The surface that this minibinder covered was a patch of two helices and their neighboring loops, with hydrophobic side chains scattered among polar and charged ones. It belonged to a Streptomyces anti-sigma factor antagonist. Nothing was measured in a lab: the structures and all effects on binding were computed.

The target sequence: MSEREPNLDVDVEIRDARTAVLSVAGELDMDTAGRLADHLAEQLGEGRHHLVLDLSALGFMDSSGLNVLIRSVHRAREAGGDLYLAAPNPAVRRILEITGVTTTLPPHDHLAQALAAAGGGR

The starting binder, 68 residues with three helices: SRERARSRGSRWFRRVRRRFRRGKSEEEQRELAREYYEEFLRRQGLDPDEVDDLVLSEESFYKLLVYA

The predicted pose of the binder on its target:
Amino acid sequence: MSEREPNLDVDVEIRDARTAVLSVAGELDMDTAGRLADHLAEQLGEGRHHLVLDLSALGFMDSSGLNVLIRSVHRAREAGGDLYLAAPNPAVRRILEITGVTTTLPPHDHLAQALAAAGGGR
Amino acid sequence: SRERARSRGSRWFRRVRRRFRRGKSEEEQRELAREYYEEFLRRQGLDPDEVDDLVLSEESFYKLLVYA
């Protein structure tokens, strides 16, 4: 794949001083996981420690994507916030379940539920 | 297109899975999974000798090869 057309789009919506929503579309793999990691790190560095990751348009995720999620939740929690996953498709959900990541990062079925959790976490 | 059919950004992982499933015993699979896991870590910029709980575990990686 050429660098001109990435297989991953990340859209960031700043909700307030503590919270951002990152909507992810495409594929999260070795070629693209770094882009998501950079967006998450940027939000954390700007003080938004409650990070909602909307996975509804994510079609694929592999071990590289999982690694970004694991590191990002630890970093968000160290900063006093959390990472909230929303709306993974069945294939992505299976990957989270197989690896046991759901124990640390249980996904919400819908974005609204993840947003409520982020707002409740202050 | 579904640009994911052959050369998706998971090219490395999918290639690993294909090689992993070629008629190997469980013992052979475990040995090979360790080799691929060490390569995965290096491609992430991580030292295999310094893996901690901030990184996808070898067991989880093995499960992805077998069950995903």

Each candidate was built from the best design so far, the parent, and compared with it.

The first candidate combined Glu3Leu and Phe40Tyr. Glu3, in the binder's opening loop, had no steady contact, while Phe40, in its second helix, rested on target Ser63, Ser64 and Asn67. The pair came out behind in the prediction and could not be placed reliably on the target. The added hydroxyl may have fitted poorly, though either change could have been responsible.

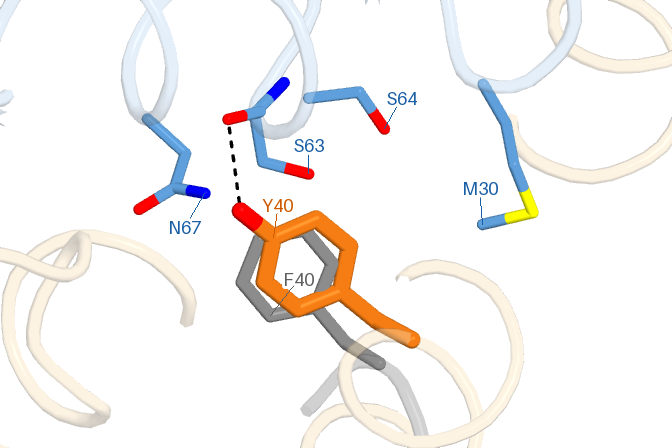
Phe40Tyr beside target Met30, Ser63, Ser64 and Asn67, with the old side chain gray, the new one orange and target residues blue. Dashes in these pictures mark polar contacts in a single prediction; the text follows the consensus of the predictions, so the two can differ.

Val55Thr altered a residue in the loop between the binder's second and third helices, where valine grazed target Asn67, Ile70 and Arg71. It was predicted to be neutral and was not kept. Threonine, similar to valine in shape, hydrogen-bonded to target Arg71 without evident benefit.

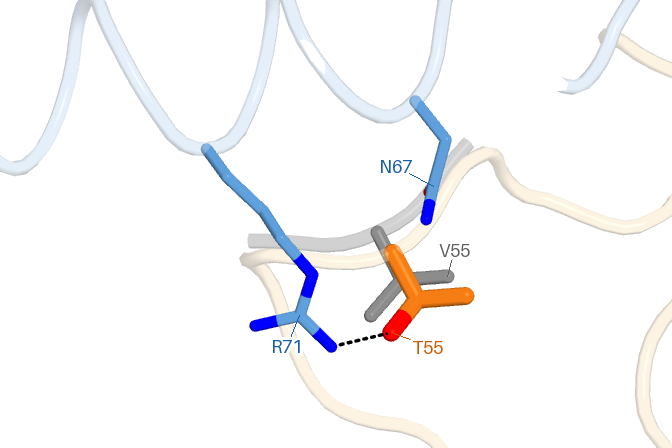
Val55Thr near target Asn67 and Arg71.

Val55Leu lengthened the same lightly engaged side chain. This candidate scored below the parent, and its binding mode was uncertain. Since threonine had been tolerated, the loop may have preferred a compact residue branched close to the backbone.

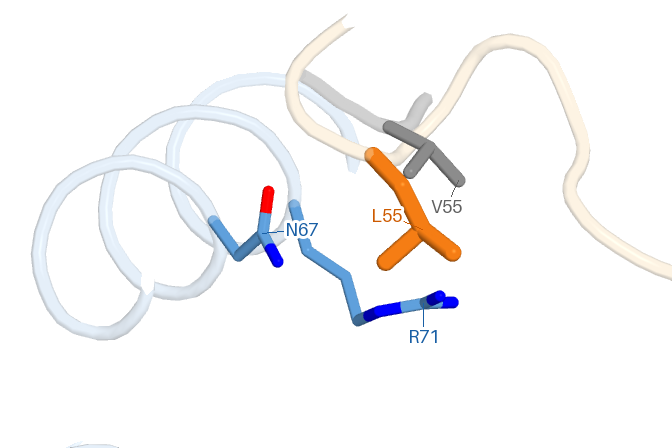
Val55Leu near target Asn67 and Arg71.

Leu46Gly removed a side chain earlier in that loop, one that brushed target Asn67 and Arg71. The change was predicted to be harmless, and the parent stayed. Glycine made no lasting contact, suggesting that leucine had contributed little.

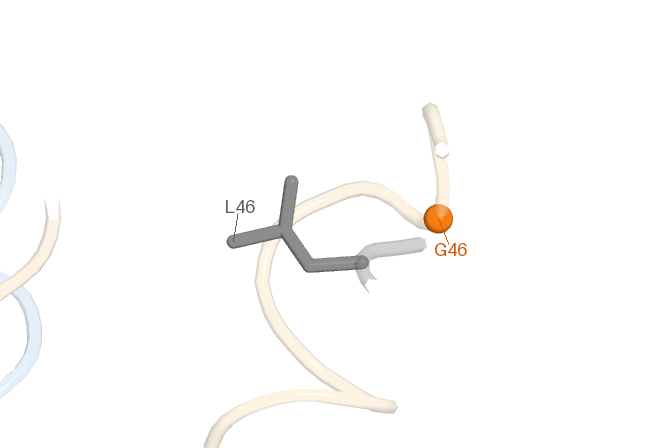
Leu46Gly, with the old binder laid onto the new pose.

Arg11Ile came with Tyr67Leu. Arg11, in the first helix, had no regular partner; Tyr67, in the third, leaned on target Ile98 and made a backbone hydrogen bond to target Arg94. Together they were predicted to impair binding. No dependable complex emerged, so loss of the aromatic ring was only one possible cause.

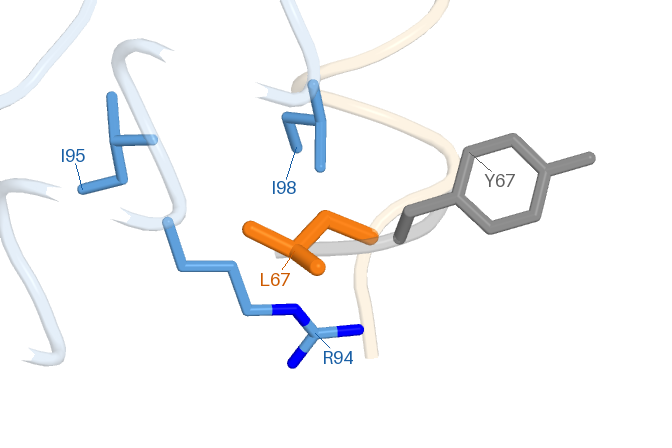
Tyr67Leu beside target Arg94, Ile95 and Ile98.

Phe40Trp enlarged the ring lying against target Ser63, Ser64 and Asn67. It was predicted to improve binding, and this candidate became the parent. Tryptophan preserved that packing and added hydrogen bonds to both serines. Its broad ring, which carries an NH donor, probably suited this patch of small polar side chains.

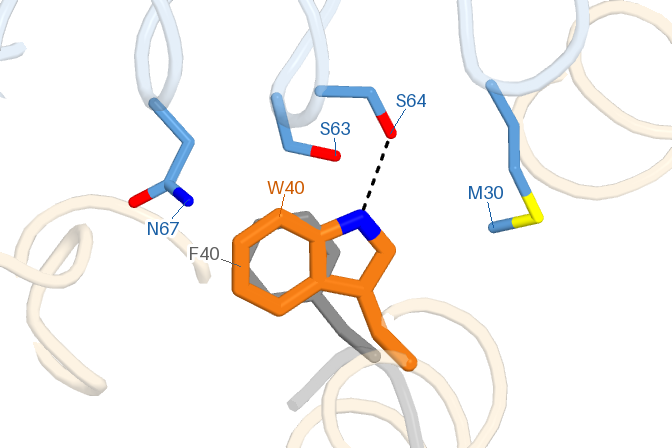
Phe40Trp against target Met30, Ser63, Ser64 and Asn67.

Trp40Phe, reversing that change at the target's serines, was then paired with Asp53Pro, at a loop residue that skimmed target Ile70. The candidate scored far below the parent and had no trustworthy placement. Giving up tryptophan likely explained part of the loss, and proline may have added to it by restricting the backbone.

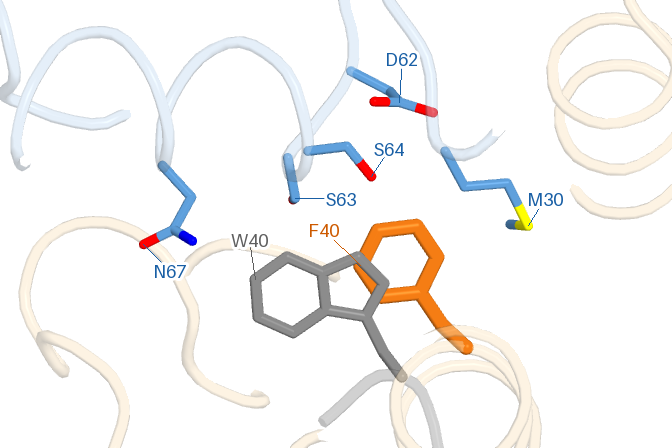
Trp40Phe among target Met30, Asp62, Ser63, Ser64 and Asn67.

Leu54Tyr replaced a loop leucine that lay against target Arg71 and His74. It came out level in the prediction and was set aside. Tyrosine held both contacts and hydrogen-bonded to target Glu78, a bond perhaps worth little in competition with water.

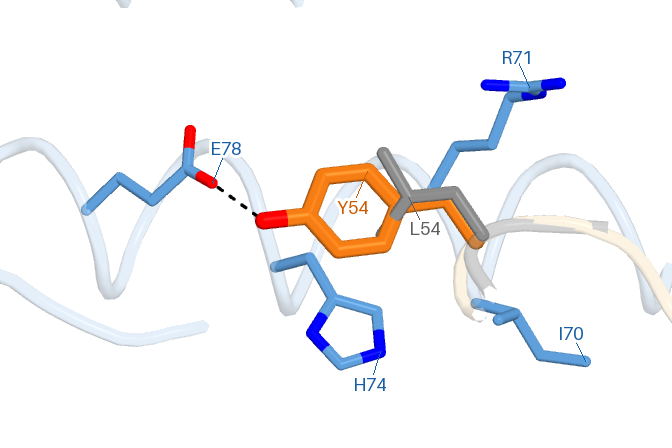
Leu54Tyr with target Ile70, Arg71, His74 and Glu78.

Leu56Arg and Lys63Arg were tried together. The binder's loop residue Leu56 nestled among target Ser63, Leu66, Asn67 and Ile70, with a backbone hydrogen bond to that asparagine; its third-helix Lys63 just reached target Ile98. The pair was predicted to be strongly deleterious, leaving the complex ill-defined. A charge pushed into a partly hydrophobic site was a plausible cause, though it was not tested separately.

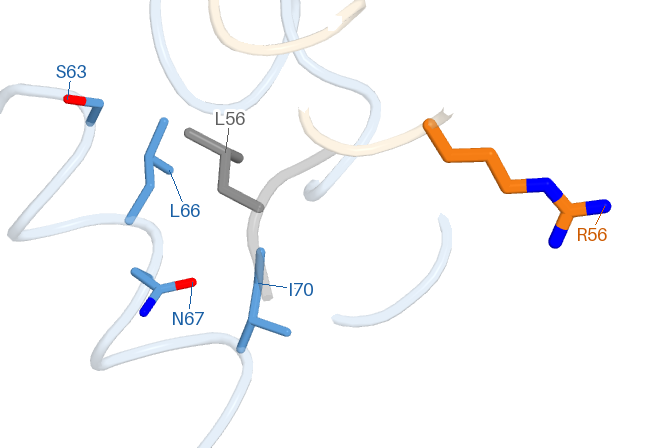
Leu56Arg laid onto the parent's pose, with target Ser63, Leu66, Asn67 and Ile70.

Leu56Thr put a small polar residue in the same niche. It was predicted to be harmful, again without a clear binding mode. Both replacements were consistent with target Leu66 and Ile70 needing a sizeable nonpolar partner.

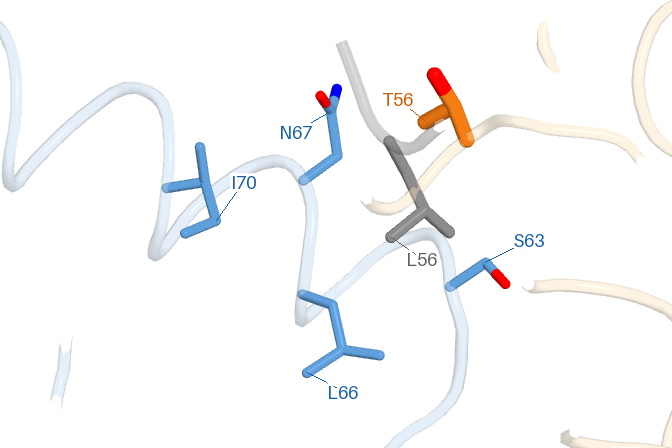
Leu56Thr facing target Ser63, Leu66, Asn67 and Ile70.

Gln44Met exchanged a second-helix glutamine that hydrogen-bonded to target Ser64. It came out ahead in the prediction and was carried forward. Methionine packed against target Met30 and Ser64, while binder Ser10 gained a backbone hydrogen bond to target Asp31. A flexible hydrophobic chain beside the target's methionine apparently outweighed the lost polar contact.

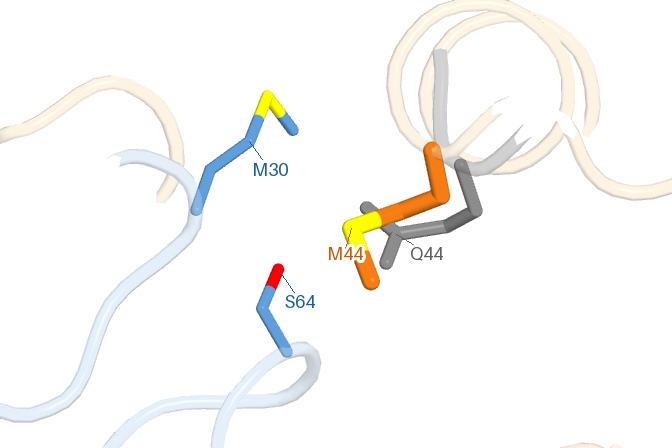
Gln44Met beside target Met30 and Ser64.

Leu54Asp introduced a negative charge where the parent's leucine rested on target His74. It was predicted to impair binding severely. With no reliable structure, the reason remained unclear, although aspartate offers much less packing surface than leucine or tyrosine.

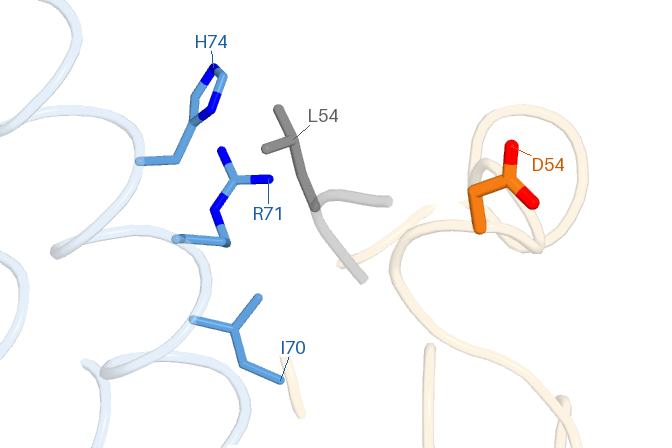
Leu54Asp laid onto the parent's pose, near target Ile70, Arg71 and His74.

Leu54Asp appeared again, now with Leu46Tyr. In the parent, Leu54 touched target His74 and Leu46 only grazed target Asn67. The combination scored above the parent, and both changes were kept. Tyr46 hydrogen-bonded to target Asn67 and lay against target Arg71, while Asp54 formed a salt bridge with that arginine and still touched the histidine. Tyrosine was the only difference from the previous candidate, and may have held the arginine where aspartate could pair with it. Whether it would have helped alone was not tested.

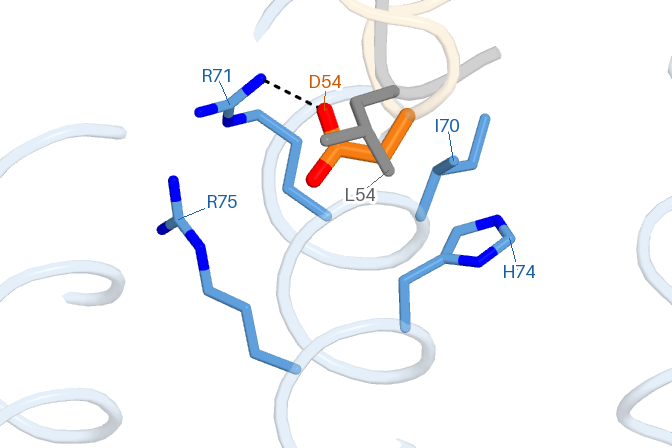
Leu54Asp with target Ile70, Arg71, His74 and Arg75.

Leu64Ile and Ala68Leu reshaped the binder's C-terminal end. Leu64, in the third helix, contacted target Ser63, Ile95 and Thr99, and the terminal Ala68 scarcely met target Ile98. The pair was predicted to be beneficial and was adopted. Ile64 added target Asp62 and Leu66 to its contacts, and Leu68 covered target Phe60, Asp62 and Ile95. Fuller hydrophobic packing probably helped, though the credit could not be divided.

Other contacts moved too. Binder Arg8 settled on target Phe60, and binder Gly9 made a backbone hydrogen bond to target Glu27. The binder's Tyr67 traded its hydrogen bond to target Arg94 for packing, while target Ser63 lost its contact with binder Phe13 and its hydrogen bond with binder Trp40.

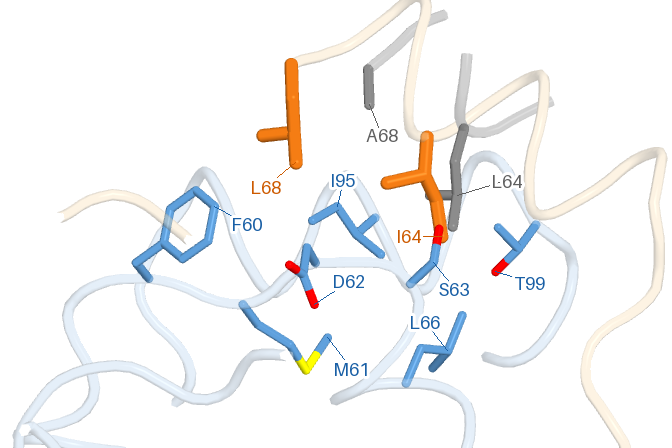
Leu64Ile and Ala68Leu against target Phe60, Asp62, Ser63, Leu66, Ile95 and Thr99.

Ser7Ala deleted a hydroxyl in the opening loop, at a residue hydrogen-bonded to target Asn7. The candidate scored on a par with the parent, which remained in place. The bond disappeared, but binder Arg8 gained a salt bridge with target Glu27, possibly compensating.

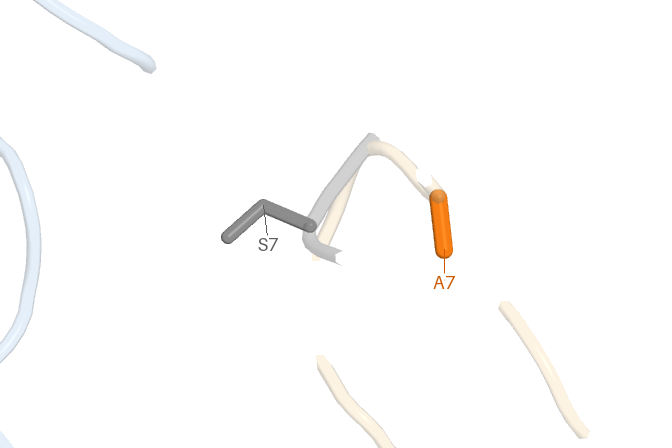
Ser7Ala, with the old binder superimposed on the new pose.

Phe61Leu removed a third-helix ring that sat on target Ser63. It was predicted to be deleterious. Leucine hardly reached the serine, suggesting that the ring's size mattered, and a regained contact between binder Met44 and target Met30 did not make up the difference.

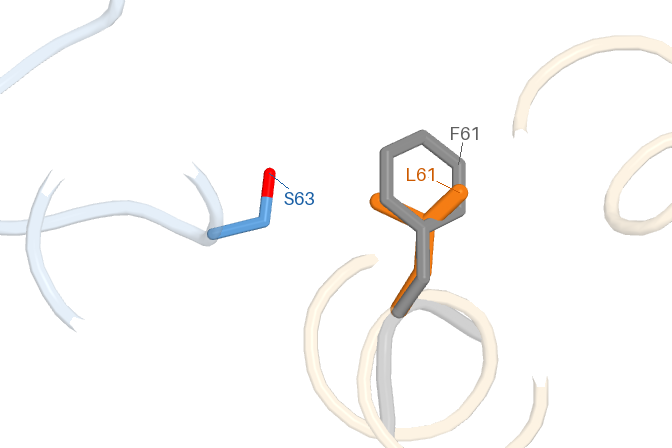
Phe61Leu beside target Ser63.

Ser7Thr and Leu68Lys changed the serine bonded to target Asn7 and the leucine covering target Phe60, Asp62 and Ile95. This candidate came out far behind in the prediction. Neither new residue held a contact, the binder shifted, and its Arg8 and Gly9 lost their respective contacts with target Phe60 and Glu27. Lysine probably suited the hydrophobic patch poorly, though threonine may have shared the blame.

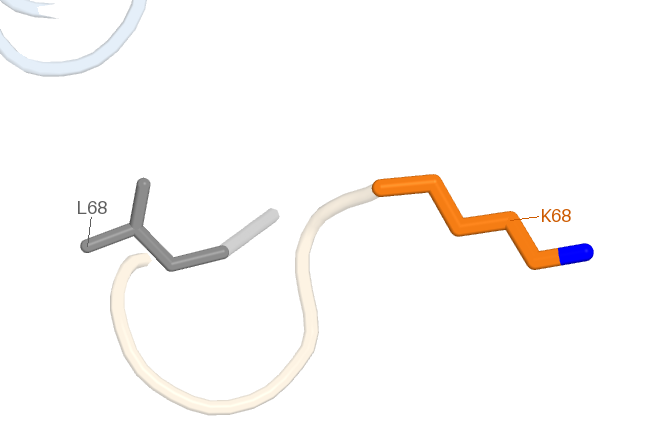
Leu68Lys, with the old binder overlaid on the new pose.

The best design overall carried Phe40Trp, Gln44Met, Leu46Tyr, Leu54Asp, Leu64Ile and Ala68Leu. It scored far above the starting binder, and its interface was predicted with confidence.

Its sequence: SRERARSRGSRWFRRVRRRFRRGKSEEEQRELAREYYEEWLRRMGYDPDEVDDDVLSEESFYKILVYL

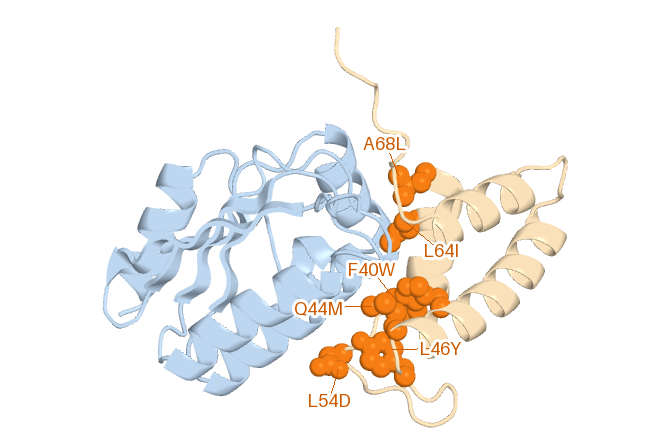
The final complex, with the target pale blue, the binder pale orange and side chains that differ from the start as orange spheres.

Around the target's Met30, Ser63, Ser64 and Asn67, the predictions favored broad packing: tryptophan at binder position 40, methionine at 44 and phenylalanine at 61. Beside target Leu66 they favored leucine at 56, and at target Arg71, tyrosine at 46 together with aspartate at 54. Across target Phe60, Ile95, Ile98 and Thr99, they preferred a hydrophobic group of binder Ile64, Tyr67 and Leu68, though none of these was varied alone.

They argued against a smaller side chain at binder position 61, leucine at 55, a polar residue at 56 and aspartate at 54 without its tyrosine partner. Positive charges at 56 and 68 also looked worth avoiding, on the evidence of paired changes. Extra hydrogen bonds from threonine at 55 or tyrosine at 54 brought no predicted gain; the favored designs covered the target's hydrophobic side chains and supported their polar contacts with close packing.